The starting design was a helical minibinder of 83 residues, set against a bacterial molybdopterin synthase sulfur carrier subunit.

Target sequence: MRVTVLFFGRLKELTGHPEHSIEFTDAPTIEHLFALYAARHPELAKYRSSVVASRNQEFTAWDTPLRSGDEVAFLPPVSGG

Starting design: EEEQRKRRIRILGRMFRKMEPFGQEDLVKVARLVGYLGDQKLGASFFDMVDKHVELNDSEIDVLTRVALKFSRRIAEKVAARR

Here is the predicted structure of the unmutated complex.
């Protein structure tokens, strides 16, 4: 299964990827997907509770199972600075 | 960075047009993003969705009124009146 991941703002800066394609052998959730990037970029972990996730341009729960061809966007919080 | 801003505007606009339910915790986060992005059409779309489909508590009314002022006093008055 292949998923496209979009990172915006600070998340783009931390991951180095405005857009990234990733493959899985199982059906991950959005939570699992975010955790994979957080394992590689530990600074992401603190954003977990403040990020809005979309799946195919729809609001989504983080335990939502992904399907091949899904587009997941992680929209970061607005910071004071 | 301007392309990133435009892409966020497009994604959020489509999300609002689909009128999909989302958790009340996300409402405030999305409202703040809408205010930050500052796109007039996006703001109008967000507040139309809120007006038609979303129940607000007093805390949410306070936040959304402040965001609405960035776009229109009339929209802000409409949000504030839901208290």

Helix 1 of the binder ran from target F8 and L75 across to target Q57, E58 and F59. The following loop lay beside the last two, while helix 2 rested on target S50, V52 and V78. Every structure and every shift in binding described here was computed, and none was measured.

Each candidate was compared with its parent, the best design up to that point. All changes were made in the binder.

## Candidate 1: position 29

K29→F was strongly disfavored by the calculation. The lysine on helix 2 had hydrogen-bonded to the backbone of target S49 while lying against target S50 and V52. Phenylalanine cannot donate that bond, and its rigid ring may have fitted poorly where a flexible chain had lain. This remained an inference, since the candidate could not be placed reliably on the target.

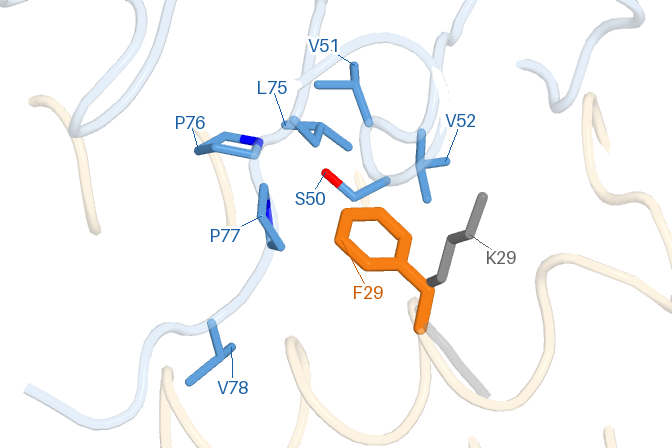
K29→F is overlaid on the parent's pose near target S50, V52 and V78, with the old side chain gray, the new one orange and target residues blue. These views use one predicted model apiece and draw its polar contacts as dashes; the text counts only contacts that most of the models share.

## Candidate 2: position 16

The calculation heavily disfavored F16→H. In the parent, this helix 1 phenylalanine met the ring of target F59. Histidine is aromatic too, but smaller and more polar, and probably made a poor partner for that hydrophobic surface. No dependable model of the complex emerged.

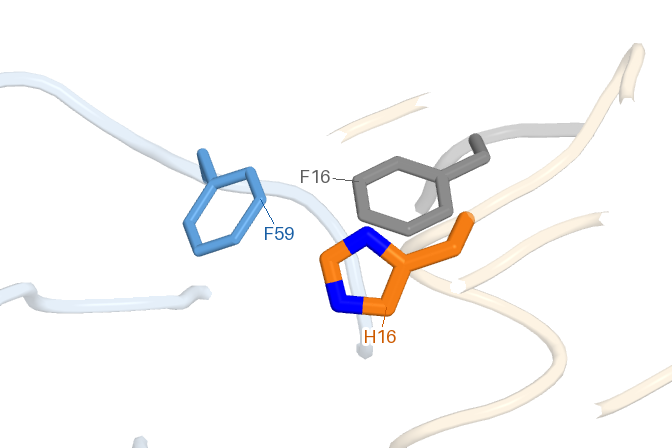
F16→H is shown beside target F59.

## Candidate 3: positions 18 and 21

K18→E/P21→I was disfavored. Binder K18 had formed a salt bridge with target E58, whereas P21 only grazed target F59. Reversing the charge may have introduced repulsion, and replacing proline may have altered the loop. The new binding arrangement was uncertain, and the two effects could not be separated.

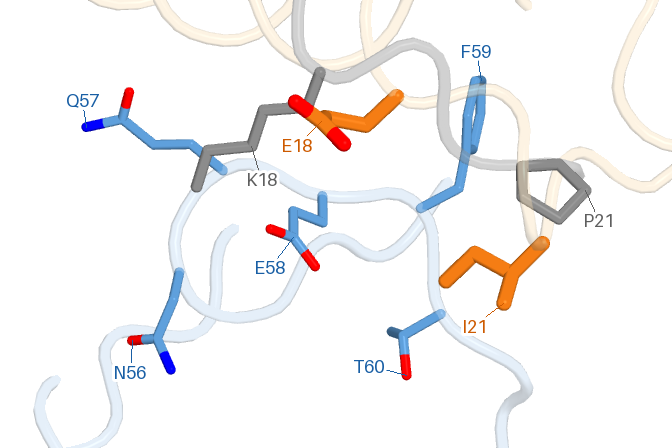
K18→E/P21→I appears with the target stretch from N56 to T60.

## Candidate 4: positions 15 and 36

M15→W/Y36→F was disfavored by a wide margin. Binder M15 had nestled among target S54, Q57, E58 and F59, and Y36 had leaned on target V78. Tryptophan could well have been too bulky for the methionine's site, but with two changes and no trustworthy structure, this candidate alone could not establish that.

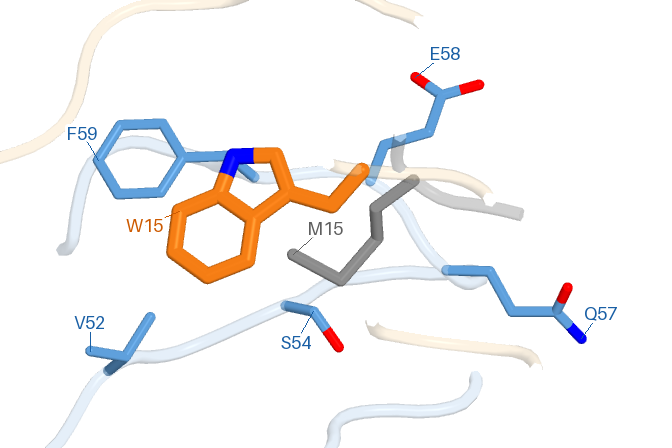
M15→W is shown among target S54, Q57, E58 and F59.

## Candidate 5: positions 15 and 20

The pair M15→Y/E20→V was strongly disfavored. Binder E20 had sat near the like charge of target E58, so a neutral valine might have eased repulsion. Any such benefit was outweighed, perhaps because a stiff tyrosine ring could not follow the surface around target S54 and F59 as methionine had. The prediction gave no convincing placement to check this against.

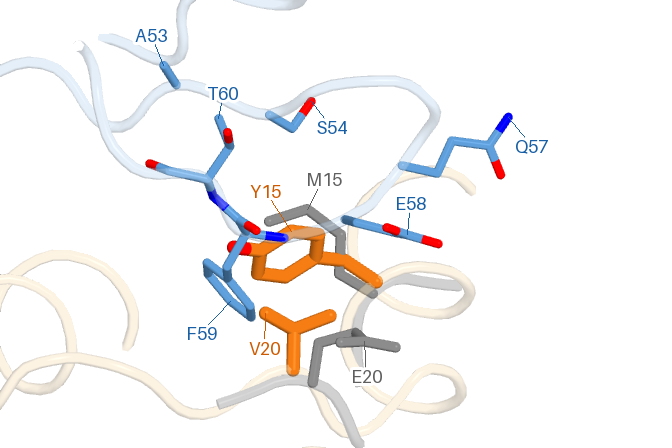
M15→Y/E20→V is laid onto the parent's pose near target S54, Q57, E58 and F59.

## Candidate 6: positions 36 and 70

The calculation was essentially indifferent to Y36→E/K70→R, and the parent was retained. Glutamate kept the contact with target V78 and added a hydrogen bond to its backbone, while binder L37 also reached that valine. The cost of drawing a charged group out of water may have offset these gains. Position 70, on helix 4, had no lasting target contact with either side chain.

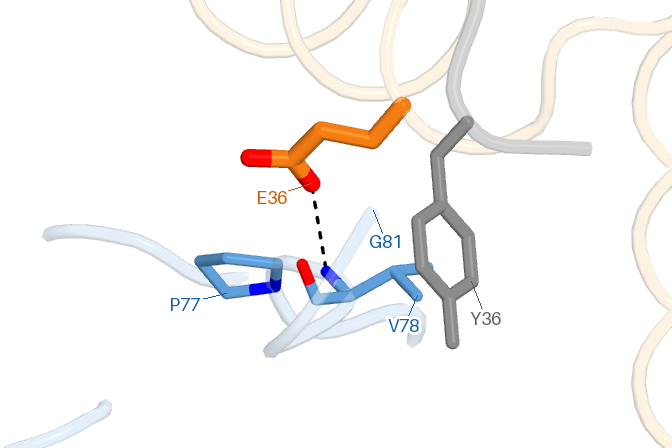
Y36→E is drawn with target P77, V78 and G81.

## Candidate 7: position 8

R8→L was strongly favored by the calculation, and this candidate became the parent. Arginine had lain against target F8 and L75; leucine touched target F8 and P76. A compact hydrocarbon presumably suited this nonpolar patch better than a charged group that needed water or a partner.

Other contacts shifted too. Binder M15 reached target L75, and binder L33 reached target P76. Meanwhile binder L12 lost target L75, and binder Q4 lost both its hydrogen bond to the target F7 backbone and its contact with target K12.

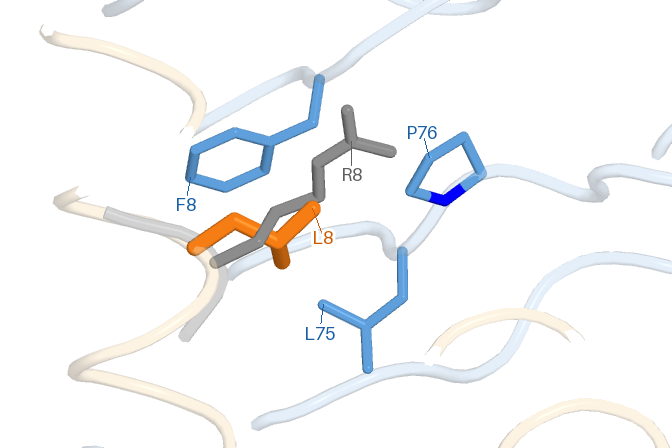
R8→L is shown against target F8, L75 and P76.

## Candidate 8: positions 15 and 33

With M15→L/L33→F, the design was heavily disfavored. The parent's M15 had touched target S54, Q57, E58, F59 and L75, and its L33 had rested on target P76 and V78. Both replacements stayed hydrophobic, which suggested a problem of shape: a branch at 15, a broad ring at 33, or both. The resulting complex was too uncertain to interpret.

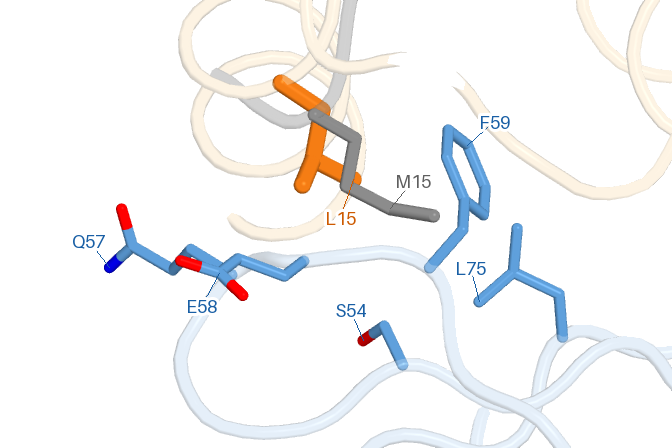
M15→L appears amid target S54, Q57, E58, F59 and L75.

## Candidate 9: position 36

Y36→F was neither favored nor disfavored, and was not kept. Phenylalanine lay on target V78 as tyrosine had, so the hydroxyl appeared dispensable. Although the parent now differed, this pointed to M15→W as the likelier source of the loss in candidate 4.

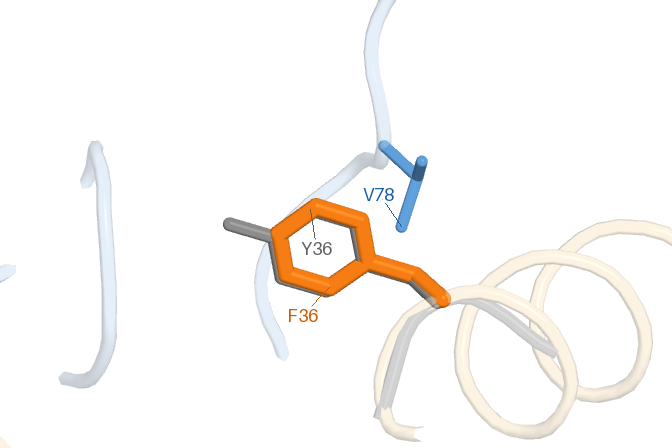
Y36→F is shown next to target V78.

## Candidate 10: position 6

K6→E left predicted binding about the same, and the parent stood. Neither lysine nor glutamate engaged the target consistently from this spot on helix 1, which probably explained why even a reversal of charge was tolerated.

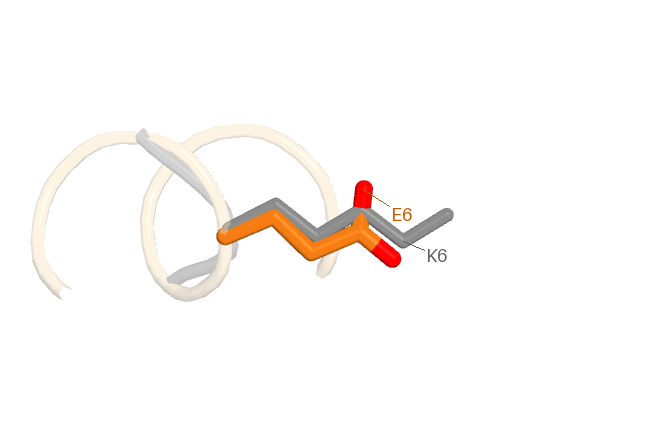
K6→E is shown with no target residue near enough to draw.

## Candidate 11: positions 7 and 18

R7→A/K18→H came out roughly level with the parent and was not carried forward. Alanine still touched target F8, but gave up arginine's contact with target L6 and its salt bridges to target E19 and E71. Histidine stayed against target E58 without lysine's salt bridge.

Elsewhere, binder Q4 regained the target F7 backbone and target K12, and binder L8 reached target L75. Those gains may have compensated, or the salt bridges may have been worth little, as is common when water competes for the charges.

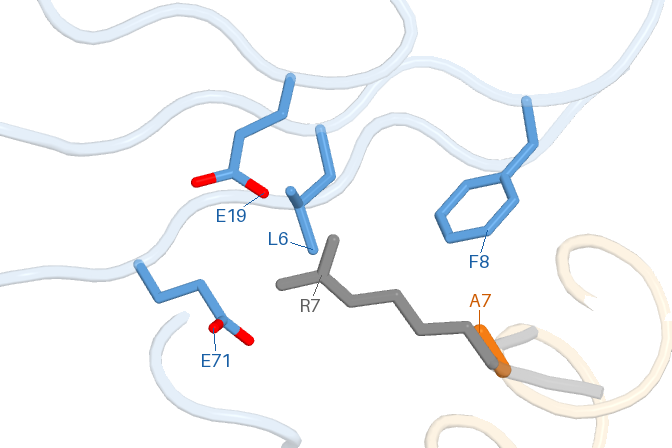
R7→A is drawn with target L6, F8, E19 and E71.

## Candidate 12: positions 26 and 33

The calculation strongly disfavored D26→S/L33→F. Aspartate had rested on target V52, which serine scarcely reached. Phenylalanine kept leucine's contacts with target P76 and V78, yet binder R7 lost target F8 and binder M15 lost target L75. The larger ring may have nudged helix 1 out of position. L33→F had now featured in two large losses, though never on its own.

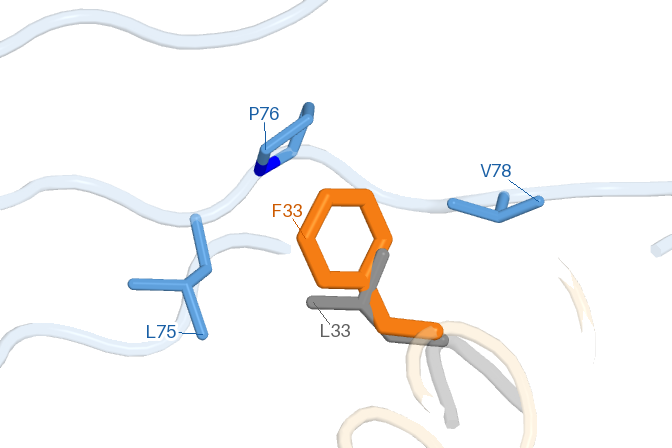
L33→F is shown beside target L75, P76 and V78.

## Candidate 13: position 33

L33→M was disfavored. Methionine met the same target residues, P76 and V78, and binder L8 even gained target L75, so the contacts did not explain the result. Possibly the more flexible chain cost more to hold still than leucine did.

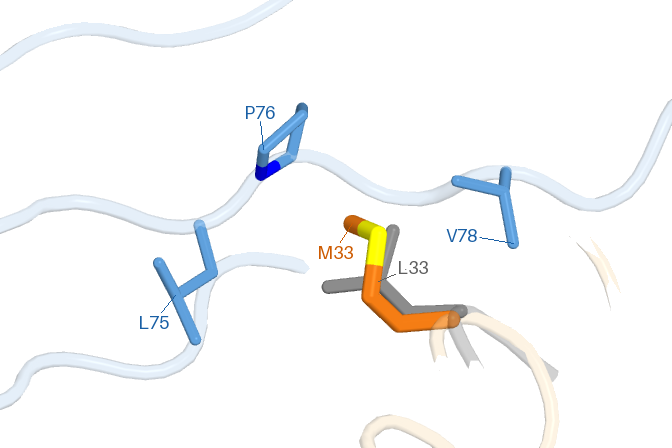
L33→M appears with target L75, P76 and V78.

## Candidate 14: positions 4 and 7

Relative to the parent, Q4→F/R7→K was disfavored. Glutamine had touched target F8, whereas phenylalanine lay on target P18. Lysine retained target F8 and the salt bridge to target E19, but lost target L6 and E71. Since alanine at 7 had been tolerated in candidate 11, suspicion fell more on Q4→F, although neither change was tested alone.

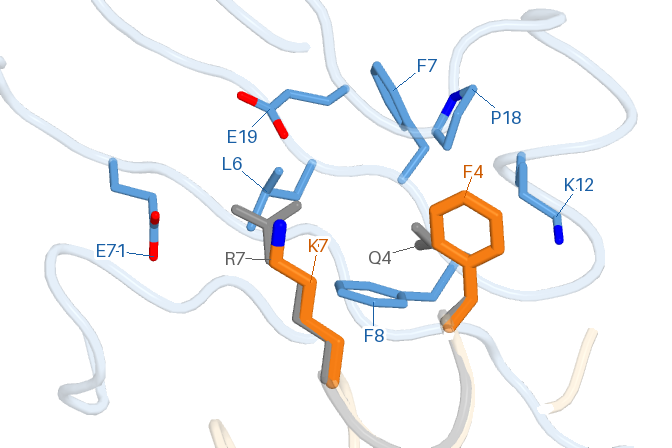
Q4→F/R7→K is shown near target L6, F8, P18, E19 and E71.

## Candidate 15: positions 23 and 32

The calculation favored G23→Q/R32→Y, and both changes passed into the new parent. Glycine had made no stable contact, while glutamine extended from the loop onto target T60 and A61. Position 32 only brushed target V78 before and after. On helix 1, binder L8 and L12 picked up target L75, and binder I11 picked up target Q57. The added loop contact offered a plausible explanation, but a contribution from the tyrosine could not be excluded.

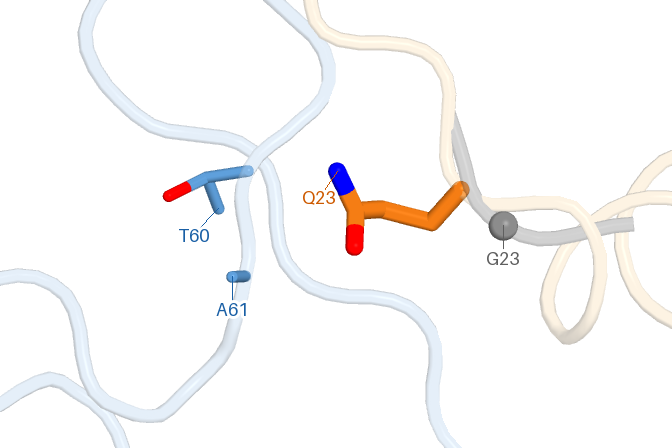
G23→Q is drawn beside target T60 and A61.

## Candidate 16: positions 19 and 21

M19→P/P21→G was favored over that parent and was kept. Position 19 made only glancing contact with target F59 as either residue. The parent's P21 had rested on target F59, while glycine merely skimmed target F59 and T60. Direct contacts therefore did not account for the gain. Proline restricts a backbone and glycine frees it, so together they may have let the loop adopt its bound shape more easily.

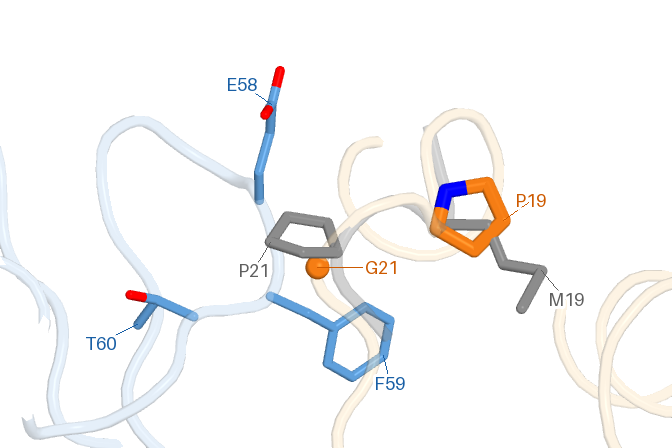
M19→P/P21→G is shown with target E58, F59 and T60.

## The resulting design and the target's preferences

Candidate 16 was the best design overall. It carried R8→L/M19→P/P21→G/G23→Q/R32→Y and was strongly favored over the start.

Final sequence: EEEQRKRLIRILGRMFRKPEGFQQEDLVKVAYLVGYLGDQKLGASFFDMVDKHVELNDSEIDVLTRVALKFSRRIAEKVAARR

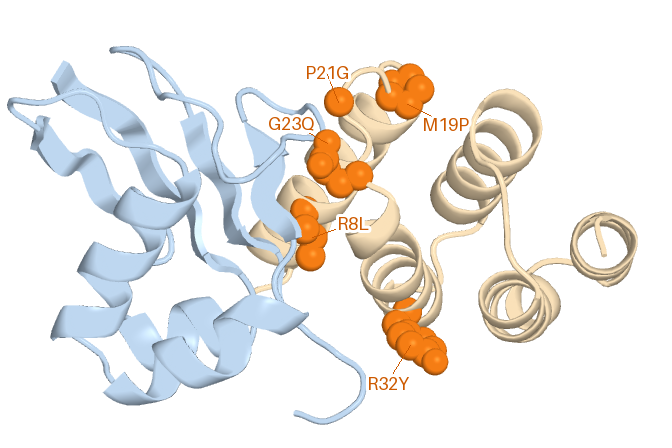
The whole final complex is shown with the target pale blue, the binder pale orange and the side chains that differ from the start as orange spheres.

The predictions favored a hydrophobic interface built from closely fitting side chains. Target F8, L75 and P76 were best served by leucine at binder position 8, alongside binder I11 and L12. Flexible methionine appeared to suit position 15, phenylalanine at 16 suited target F59, and leucine was preferred at 33, near target P76.

Around this center, the calculation favored lysine at 29, where it could bond to the backbone of target S49. It also favored a binder loop with P19, G21 and Q23, the last reaching target T60 and A61, though these changes were assessed only in pairs and Q23 came with Y32. Binder positions 6, 36 and 70 tolerated the substitutions tried, and the salt bridges from 7 and 18 could be given up together.

The clearest things to avoid, by these predictions, were arginine at 8, histidine at 16, phenylalanine at 29 and, less severely, methionine at 33. Paired changes also cautioned against rings or branching at 15, phenylalanine at 4 or 33, and a negative charge at 18 facing target E58.